# Mutating an antibody Fv against a dCTP deaminase

The starting design is an antibody Fv that sits across loops and short strands of a dCTP deaminase from Desulfobacter, possibly one domain of the enzyme.

Target: MTALSDNDIKRLWNEGHFVVDPFPSKINPASIDLTLGNKQYQYNFENYILGSEIDSEKDVVQTEFLSLTLAHGDSVYIGIAEKLSIPSDTMGYVFPRSSITRLGIQIIPVFMNPGYTGYMPLTITNHSGKPVTIKPGFRIAQLSLFSLNTKSGNTYGRREDAKYQNEEVSHSQLHKDEEFQAAIDRAVQRMAPNISKLIDTSK

Starting design: VH: EVQLVESGGGLIQPGGSLRLSCVVSGFTSDFSFDSWIRQAPGKGLEWVSVITLNYSTRYADSVKGRFTISRDSSQNTLYLQMNSLRAEDTAVYYCARPSIDWQAWGQGTLVTVSS VL: DIQMTQSPSPLSASVGDRVTITCQASQDIGVFVNWYQQKPGKAPKLLIHDGNILEAGVPSRFSGSGSGTDFTFTISSLQPEDIATYYCQQGYLLPLTFGGGTKVEIK

Predicted complex (target, then binder):
Amino acid sequence: MTALSDNDIKRLWNEGHFVVDPFPSKINPASIDLTLGNKQYQYNFENYILGSEIDSEKDVVQTEFLSLTLAHGDSVYIGIAEKLSIPSDTMGYVFPRSSITRLGIQIIPVFMNPGYTGYMPLTITNHSGKPVTIKPGFRIAQLSLFSLNTKSGNTYGRREDAKYQNEEVSHSQLHKDEEFQAAIDRAVQRMAPNISKLIDTSK
Amino acid sequence: EVQLVESGGGLIQPGGSLRLSCVVSGFTSDFSFDSWIRQAPGKGLEWVSVITLNYSTRYADSVKGRFTISRDSSQNTLYLQMNSLRAEDTAVYYCARPSIDWQAWGQGTLVTVSS
Amino acid sequence: DIQMTQSPSPLSASVGDRVTITCQASQDIGVFVNWYQQKPGKAPKLLIHDGNILEAGVPSRFSGSGSGTDFTFTISSLQPEDIATYYCQQGYLLPLTFGGGTKVEIK
Repeated sequence: MTALSDNDIKRLWNEGHFVVDPFPSKINPASIDLTLGNKQYQYNFENYILGSEIDSEKDVVQTEFLSLTLAHGDSVYIGIAEKLSIPSDTMGYVFPRSSITRLGIQIIPVFMNPGYTGYMPLTITNHSGKPVTIKPGFRIAQLSLFSLNTKSGNTYGRREDAKYQNEEVSHSQLHKDEEFQAAIDRAVQRMAPNISKLIDTSK
Repeated sequence: EVQLVESGGGLIQPGGSLRLSCVVSGFTSDFSFDSWIRQAPGKGLEWVSVITLNYSTRYADSVKGRFTISRDSSQNTLYLQMNSLRAEDTAVYYCARPSIDWQAWGQGTLVTVSS
Repeated sequence: DIQMTQSPSPLSASVGDRVTITCQASQDIGVFVNWYQQKPGKAPKLLIHDGNILEAGVPSRFSGSGSGTDFTFTISSLQPEDIATYYCQQGYLLPLTFGGGTKVEIK
């Protein structure tokens, strides 16, 4: 038993183990639709060096749009309207609705960790070859849920390194990643060769 | 067809409170930016407040801290709680539910704030 | 907030005249302007959305044009039933903002 049906989703929601607020009017056989929200996020830096700190007040422009036209090749970063809470014994996967894909609109799939709570952002790209207008309220993506054989011992909401828990404003927080921070620390040591040579025992 | 009907307007003294209601009927949708828009006698349209699908709220500066927008769990009734009313709040108050392909407006309810 | 400046403020015209109302946005709003008609004692009625798209049931004598910051609403041949106040509204960003209105009267 790995994928959850509409009946499984309804049961978890009724039991309070799965949150989707507001609850969707349409439930598919193995997924629920997700709705495009009204908050767009844009980074205002010209060149992002991977792992650099992102200051939400300085580097992220948030707009509350009513209408947005995507030229062919444009990508936008927009939060969904629903708040989600994924059960600790479940993972989720977000992908486009087929009717949206048939228009040449691409949505980058998103993995949903057990224990995640928040408003998930979507990256939406227009590949249709024509300008496309989007507005808040379109059902643009869908979420499928999959049961884990056992409950996760390290749920997303309990991790000290969880980057996106309870997010209200969605932007990359790669700079808080422990693996990436370790890479930065190694690069800093290489940029200070006098100190490195004094303590370097690798030779 | 979507219909909106406002109620709760009336005559009130400055400093008083009123609660406006807007009942939505007909075609229902999960999507909504439910808004209050007002029009003072002989003046133009002024946006007052909005509540989004995820219950985020925004207010015009002229009413911030005094007015509260809300919507019931069925999403069929929109409210505007108006406190500390002032003479300049005198207006016809409309509810509106913008959507992808249409905008529905109510017929309005008159609020008069005078001594 | 996006300011919408509408002109002329009042307008007098004869039945059969071409009526032109303009609206200027304080920033580029693409094509996202809406036009409303309001008759005395009535709620506003949406006529045109997203620049030039007529609502169902709206007579073809009404039209809209423009992009960027400058927008035009036209009644090709004014009829007696078109006496009303007309408003532009930007449909691009929150908060919603409206033009000051243009009252159209018969001379």

Numbering runs sequentially along each chain, with no antibody scheme. Light-chain CDR3 lies along the target from Glu64 to Ser67, hydrogen bonding largely through its backbone. On either side are salt bridges, from heavy-chain Arg58 to target Glu64 and from light-chain Asp50 to target Lys135. The heavy-chain loops also reach target Ser25, Ala81, Tyr119 and Phe138. All structures and binding outcomes here come from prediction, and none is measured.

Variant 1. Light-chain D50S+Y92F changes the aspartate paired with target Lys135 and a tyrosine whose backbone bonds to target Leu66. What the pair does, basically, is cut predicted binding sharply. No reliable pose emerges. Phenylalanine can make the same backbone bond, so the lost charge is the likelier culprit, though the two mutations are not separated.

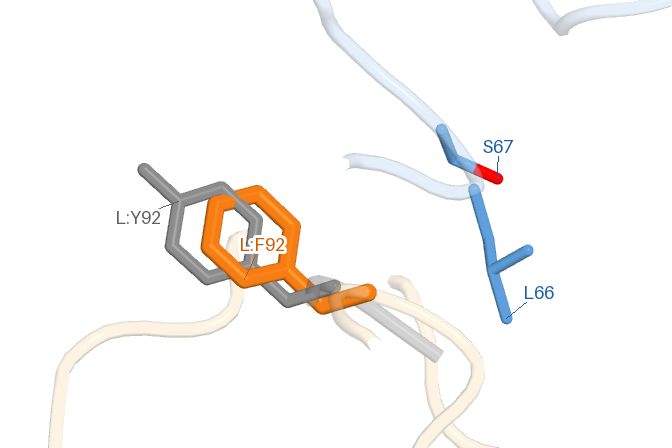
Light-chain Y92F near target Leu66 and Ser67, with the old side chain in gray, the new one in orange and target residues in blue. Here and below, any dashes link polar atoms that lie close in one sampled model; a bond that most other predictions lack is treated as absent in the text.

Variant 2. Light-chain F32T replaces a CDR1 ring that rests against target Ser67, Leu68 and Thr133. Evaluated for its effect on predicted binding, it is called unfavorable. Threonine hydrogen bonds to Ser67 but reaches neither Leu68 nor Thr133, and light-chain Gly91 loses its own bond to Ser67. A small polar group seems a poor trade for the ring's broad surface.

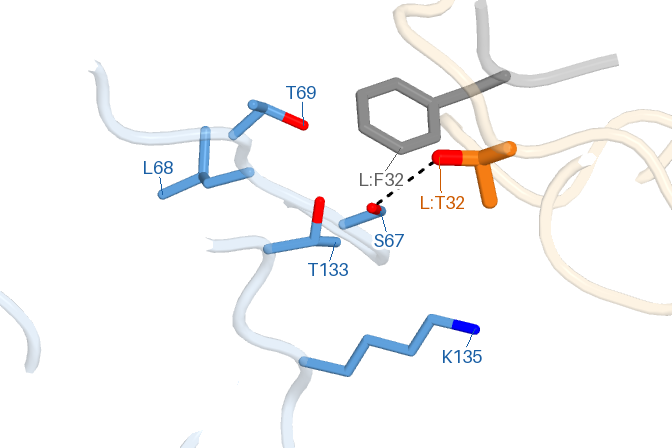
Light-chain F32T with target Ser67, Leu68, Thr69, Thr133 and Lys135.

Variant 3. Heavy-chain S56N+R58G comes with light-chain L94R. Ser56 grazes target Lys39, Arg58 pairs with target Glu64, and Leu94 bonds to the Glu64 backbone while leaning on Glu64 and Leu66. This variant is predicted to bind far less tightly than the running best, still the starting design. Its placement is uncertain. Giving up a salt bridge and a hydrophobic contact together may be too much.

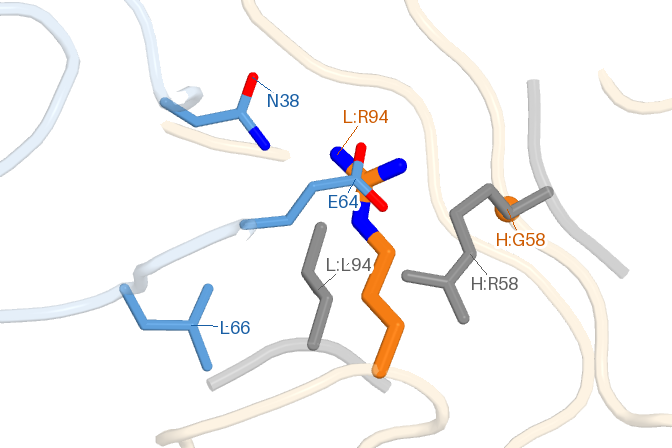
Light-chain L94R and heavy-chain R58G overlaid on the earlier pose, near target Asn38, Glu64 and Leu66.

Variant 4. Light-chain G91T+L94I alters two CDR3 residues whose backbones bond to target Ser67 and Glu64, respectively. The net effect is to reduce predicted binding. Both bonds survive, but the pose shifts, and Ile94 lacks leucine's contact with target Leu66, which heavy-chain Trp102 now touches. Both new side chains branch close to the backbone, which may make the loop harder to seat.

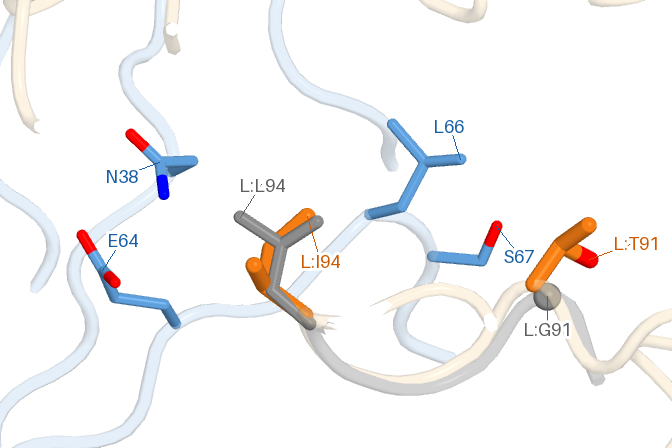
Light-chain L94I and G91T with target Asn38, Glu64, Leu66 and Ser67.

Variant 5. Heavy-chain L53W enlarges a CDR2 leucine nestled among target Pro22, Thr35 and Ala81. The call on predicted binding is strongly unfavorable. The model cannot settle on a complex. Since this mutation comes alone, a fair inference is that the space accepts leucine but is too tight for tryptophan's rigid double ring.

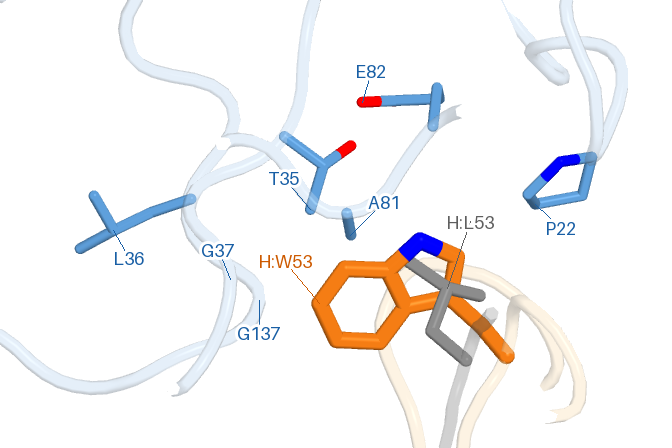
Heavy-chain L53W overlaid on the earlier pose, among target residues including Pro22, Thr35 and Ala81.

Variant 6. Light-chain Y92S+L94K changes the residues whose backbones pair with target Leu66 and Glu64. The variant is expected to bind much less tightly than the running best. There is no trustworthy pose to inspect. Lysine might look like a partner for Glu64, but it puts charge where leucine meets the nonpolar Leu66, and serine removes a ring that may support the loop.

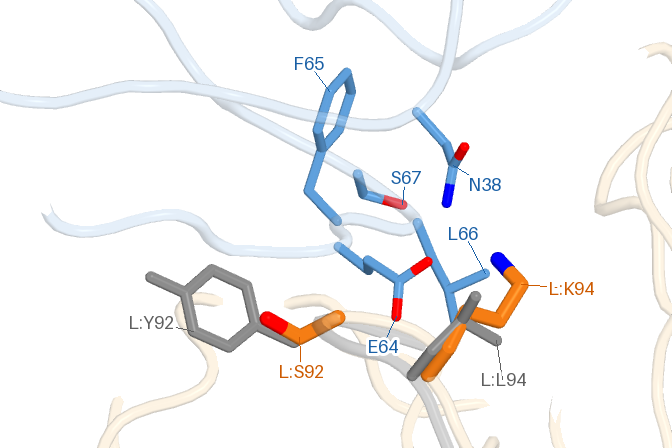
Light-chain L94K and Y92S overlaid on the earlier pose, beside target Asn38 and Glu64 through Ser67.

Variant 7. Heavy-chain F31Y+L53M joins light-chain L94R. Phe31 only brushes target Gly137, Leu53 sits by target Pro22, Thr35 and Ala81, and Leu94 meets target Glu64 and Leu66. What these do, basically, is lower predicted binding steeply. Again the docking is unresolved. A positive charge at light-chain 94 is a recurring suspect, although it always arrives with other mutations.

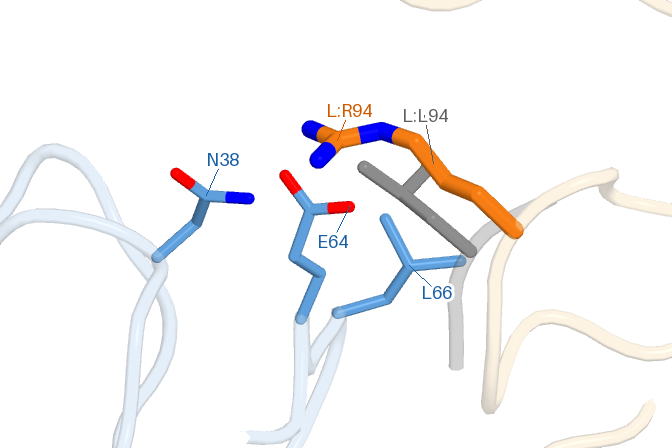
Light-chain L94R overlaid on the earlier pose, near target Asn38, Glu64 and Leu66.

Variant 8. Heavy-chain N54L+I100L comes with light-chain F32Y. Asn54 touches target Tyr119, Ile100 touches target Phe138, and Phe32 covers target Ser67, Leu68 and Thr133. The computed verdict on binding is heavily unfavorable. No dependable arrangement appears. The swaps look mild, but they disturb separate patches at once, and the cause cannot be pinned down.

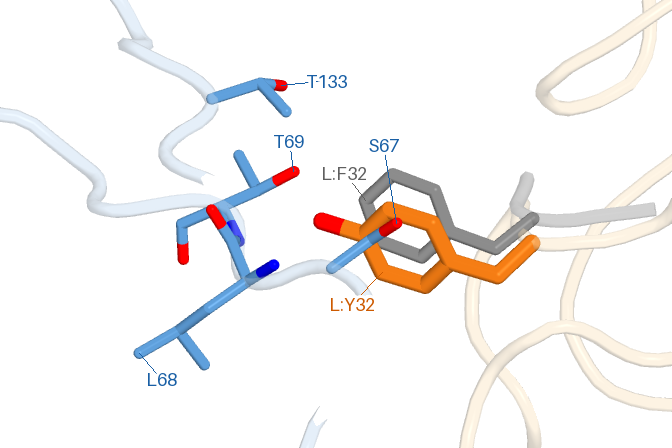
Light-chain F32Y overlaid on the earlier pose, with target Ser67, Leu68, Thr69 and Thr133.

Variant 9. Heavy-chain S56H enlarges the serine at the fringe of target Lys39, while light-chain F32Y adds a hydroxyl to the ring over target Leu68. This variant is predicted to bind far more weakly than the running best. Its pose is also undetermined. F32Y is shared with variant 8, suggesting that the hydroxyl is hard to accommodate, though the histidine could contribute.

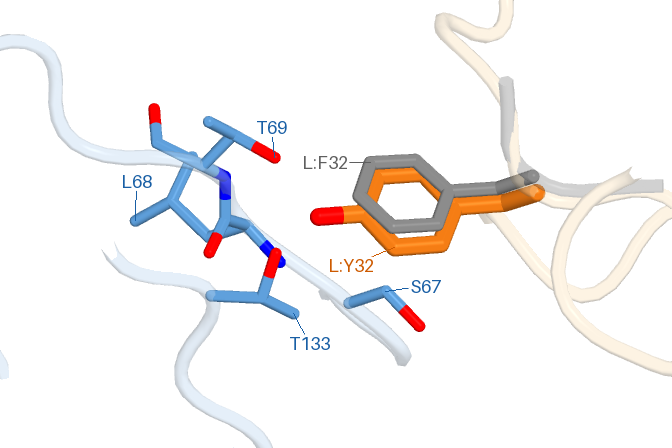
Light-chain F32Y overlaid on the earlier pose, beside target Ser67 through Thr69 and Thr133.

Variant 10. Heavy-chain F31S+N54I replaces the ring skimming target Gly137 and the asparagine against target Tyr119. The result is a large drop in predicted binding. Ser31 makes only glancing contact with target Thr35, and Ile54 lies against target Lys39 and Ala81 instead of Tyr119. A hydrocarbon beside a charged lysine may be a mismatch, or Phe31 may help shape its own loop.

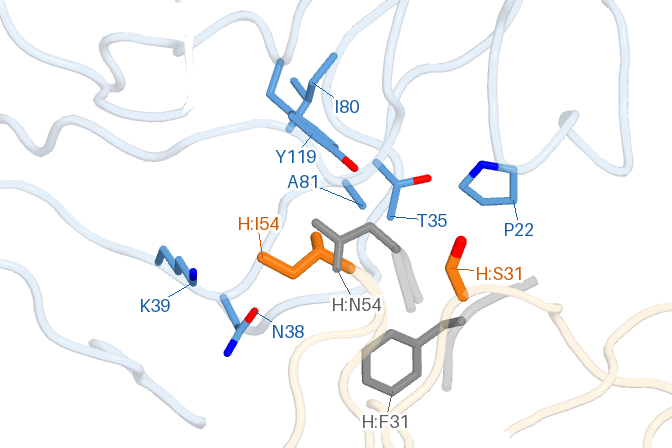
Heavy-chain N54I and F31S among target residues including Thr35, Lys39, Ala81 and Tyr119.

Variant 11. Light-chain F32M puts a flexible hydrophobic chain in place of the ring on target Ser67, Leu68 and Thr133. Judged on predicted binding, it is unfavorable. Methionine keeps Ser67 and Thr133 but misses Leu68, and a new contact between heavy-chain Leu53 and target Pro136 does not compensate. Threonine also misses Leu68, so the ring's flat shape probably matters beyond its hydrophobicity.

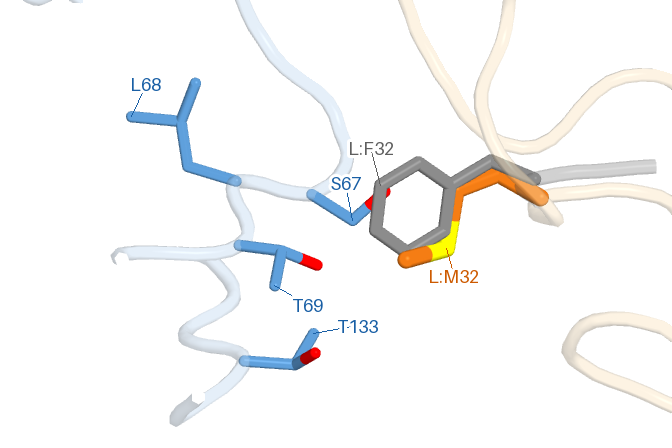
Light-chain F32M with target Ser67, Leu68, Thr69 and Thr133.

Variant 12. Heavy-chain N54W accompanies light-chain D50A+L94F. The old residues contact target Tyr119, Lys135, and Glu64 with Leu66, respectively. This variant is modelled as binding far less tightly than the running best. It finds no convincing position on the target. Two bulky rings could crowd the interface, and the Lys135 salt bridge is removed, as in variant 1.

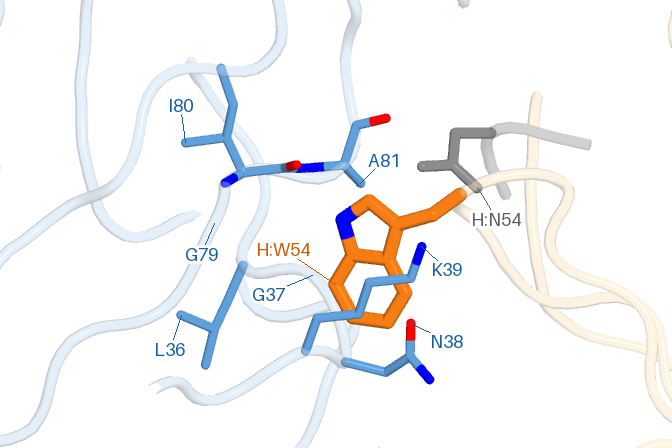
Heavy-chain N54W overlaid on the earlier pose, near target residues including Asn38, Lys39 and Ala81.

Variant 13. Heavy-chain N54S shortens the residue against target Tyr119, and light-chain Y92H changes the one whose backbone bonds to target Leu66. What the pair does, basically, is boost predicted binding, and it becomes the running best. Ser54 keeps the Tyr119 contact. His92 keeps the Leu66 bond and adds bonds to the backbone of target Ser67, as does light-chain Gly91. Closer backbone pairing plausibly explains the gain, though neither mutation is tested alone.

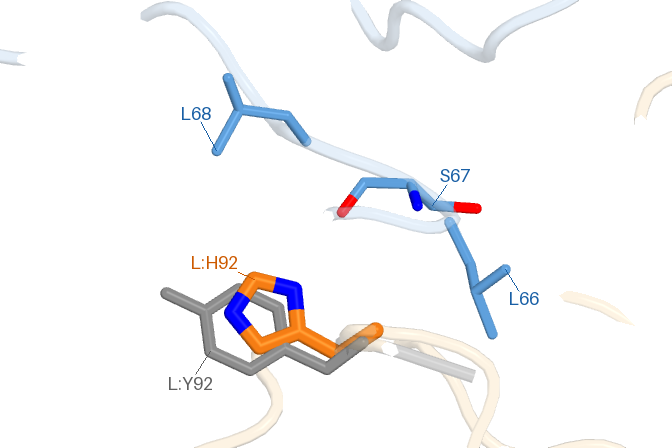
Light-chain Y92H with target Leu66, Ser67 and Leu68.

Variant 14. Building on that, heavy-chain S54D+R58Y comes with light-chain L96P. Ser54 touches target Tyr119, Arg58 pairs with target Glu64, and Leu96 rests on target Leu66. The call on predicted binding is favorable, and all three carry forward. Asp54 forms a salt bridge with target Lys39 and touches Ala81 as well as Tyr119. Tyr58 lies against Glu64 without a charge pair, Pro96 hardly reaches Leu66, and light-chain Leu93 picks up target Thr63. The new salt bridge is an appealing explanation, but credit belongs to the set.

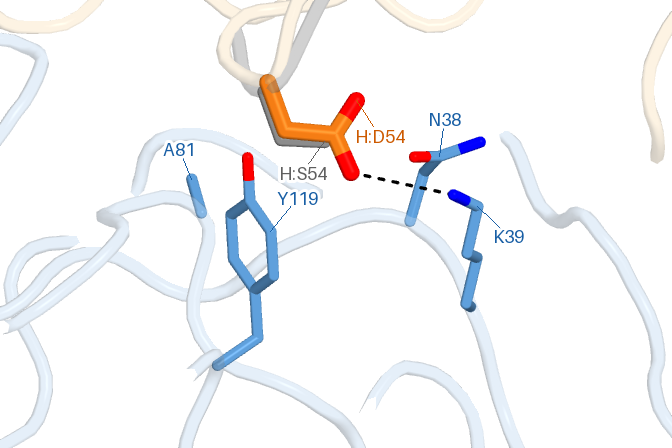
Heavy-chain S54D with target Asn38, Lys39, Ala81 and Tyr119.

Variant 15. Heavy-chain P98W replaces a CDR3 proline that has no lasting contact with the target. This variant is predicted to bind more tightly than the running best and takes its place. Tryptophan makes no consistent contact either. However, heavy-chain Ser32 now hydrogen bonds to the backbone of target Pro136, and heavy-chain Ile100 meets target Lys135, while the Thr63 contact goes. The effect is probably indirect, through the way the heavy-chain loops are held.

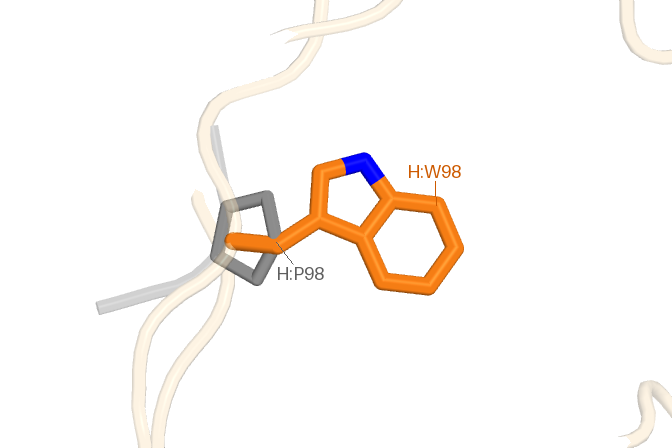
Heavy-chain P98W, with no target residue close enough to be drawn.

Variant 16. Heavy-chain S32Y changes the serine bonded to target Pro136, and light-chain F32H changes the ring on target Ser67, Leu68 and Thr133. Together they reduce predicted binding by a wide margin. Tyr32 does not hold onto the target, and His32 bonds to target Thr69 but loses Leu68. Heavy-chain contacts also reshuffle, with Phe33 and Leu53 gaining some while Thr52, Asp54 and Ile100 lose some. The missing Pro136 bond and Leu68 contact could both be responsible.

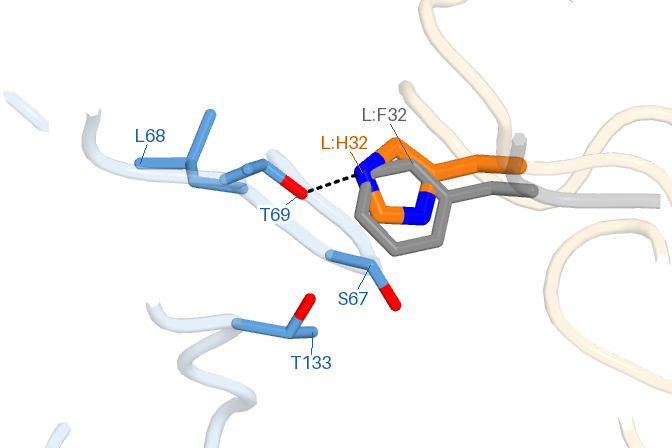
Light-chain F32H with target Ser67, Leu68, Thr69 and Thr133.

The overall best is variant 15, which carries heavy-chain N54D+R58Y+P98W and light-chain Y92H+L96P. It is predicted to bind far better than the starting design, and its modelled interface is confident.

Final design: VH: EVQLVESGGGLIQPGGSLRLSCVVSGFTSDFSFDSWIRQAPGKGLEWVSVITLDYSTYYADSVKGRFTISRDSSQNTLYLQMNSLRAEDTAVYYCARWSIDWQAWGQGTLVTVSS VL: DIQMTQSPSPLSASVGDRVTITCQASQDIGVFVNWYQQKPGKAPKLLIHDGNILEAGVPSRFSGSGSGTDFTFTISSLQPEDIATYYCQQGHLLPPTFGGGTKVEIK

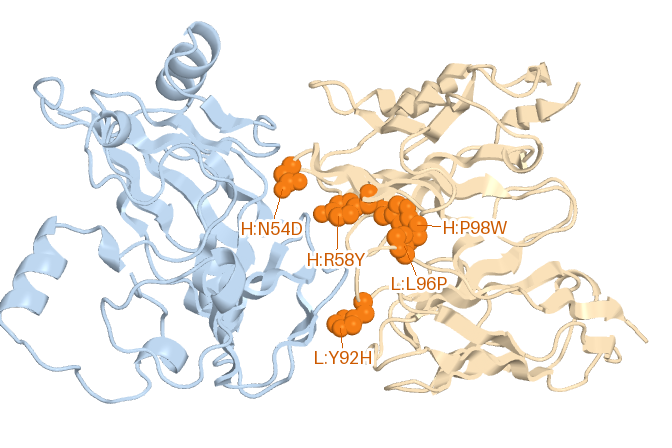
The whole final complex, with the target in pale blue, the binder in pale orange and side chains that differ from the start as orange spheres.

The predictions favor a binder whose light-chain CDR3 pairs backbone to backbone with target Glu64, Leu66 and Ser67, using Gly91, His92 and Leu94. Beside it, they favor light-chain Phe32, whose nonpolar ring reaches target Leu68. Acidic residues suit the target's basic ones: light-chain Asp50 meets Lys135, heavy-chain Asp54 meets Lys39, and heavy-chain Asp30 meets Arg139. Target Glu64, by contrast, can do without a positive partner at heavy-chain 58, where tyrosine serves.

Elsewhere on the heavy chain, the favored design has a small hydrogen bonding Ser32 at target Pro136, medium hydrophobic side chains at 53 and 100, and Trp98 behind the contact surface. The clearest things to avoid are tryptophan at heavy-chain 53 and threonine or methionine at light-chain 32, each tested alone. Evidence from combined mutations also cautions against removing light-chain Asp50, putting charge or extra bulk at light-chain 94, using polar rings at light-chain 32, and placing hydrophobic side chains at heavy-chain 54.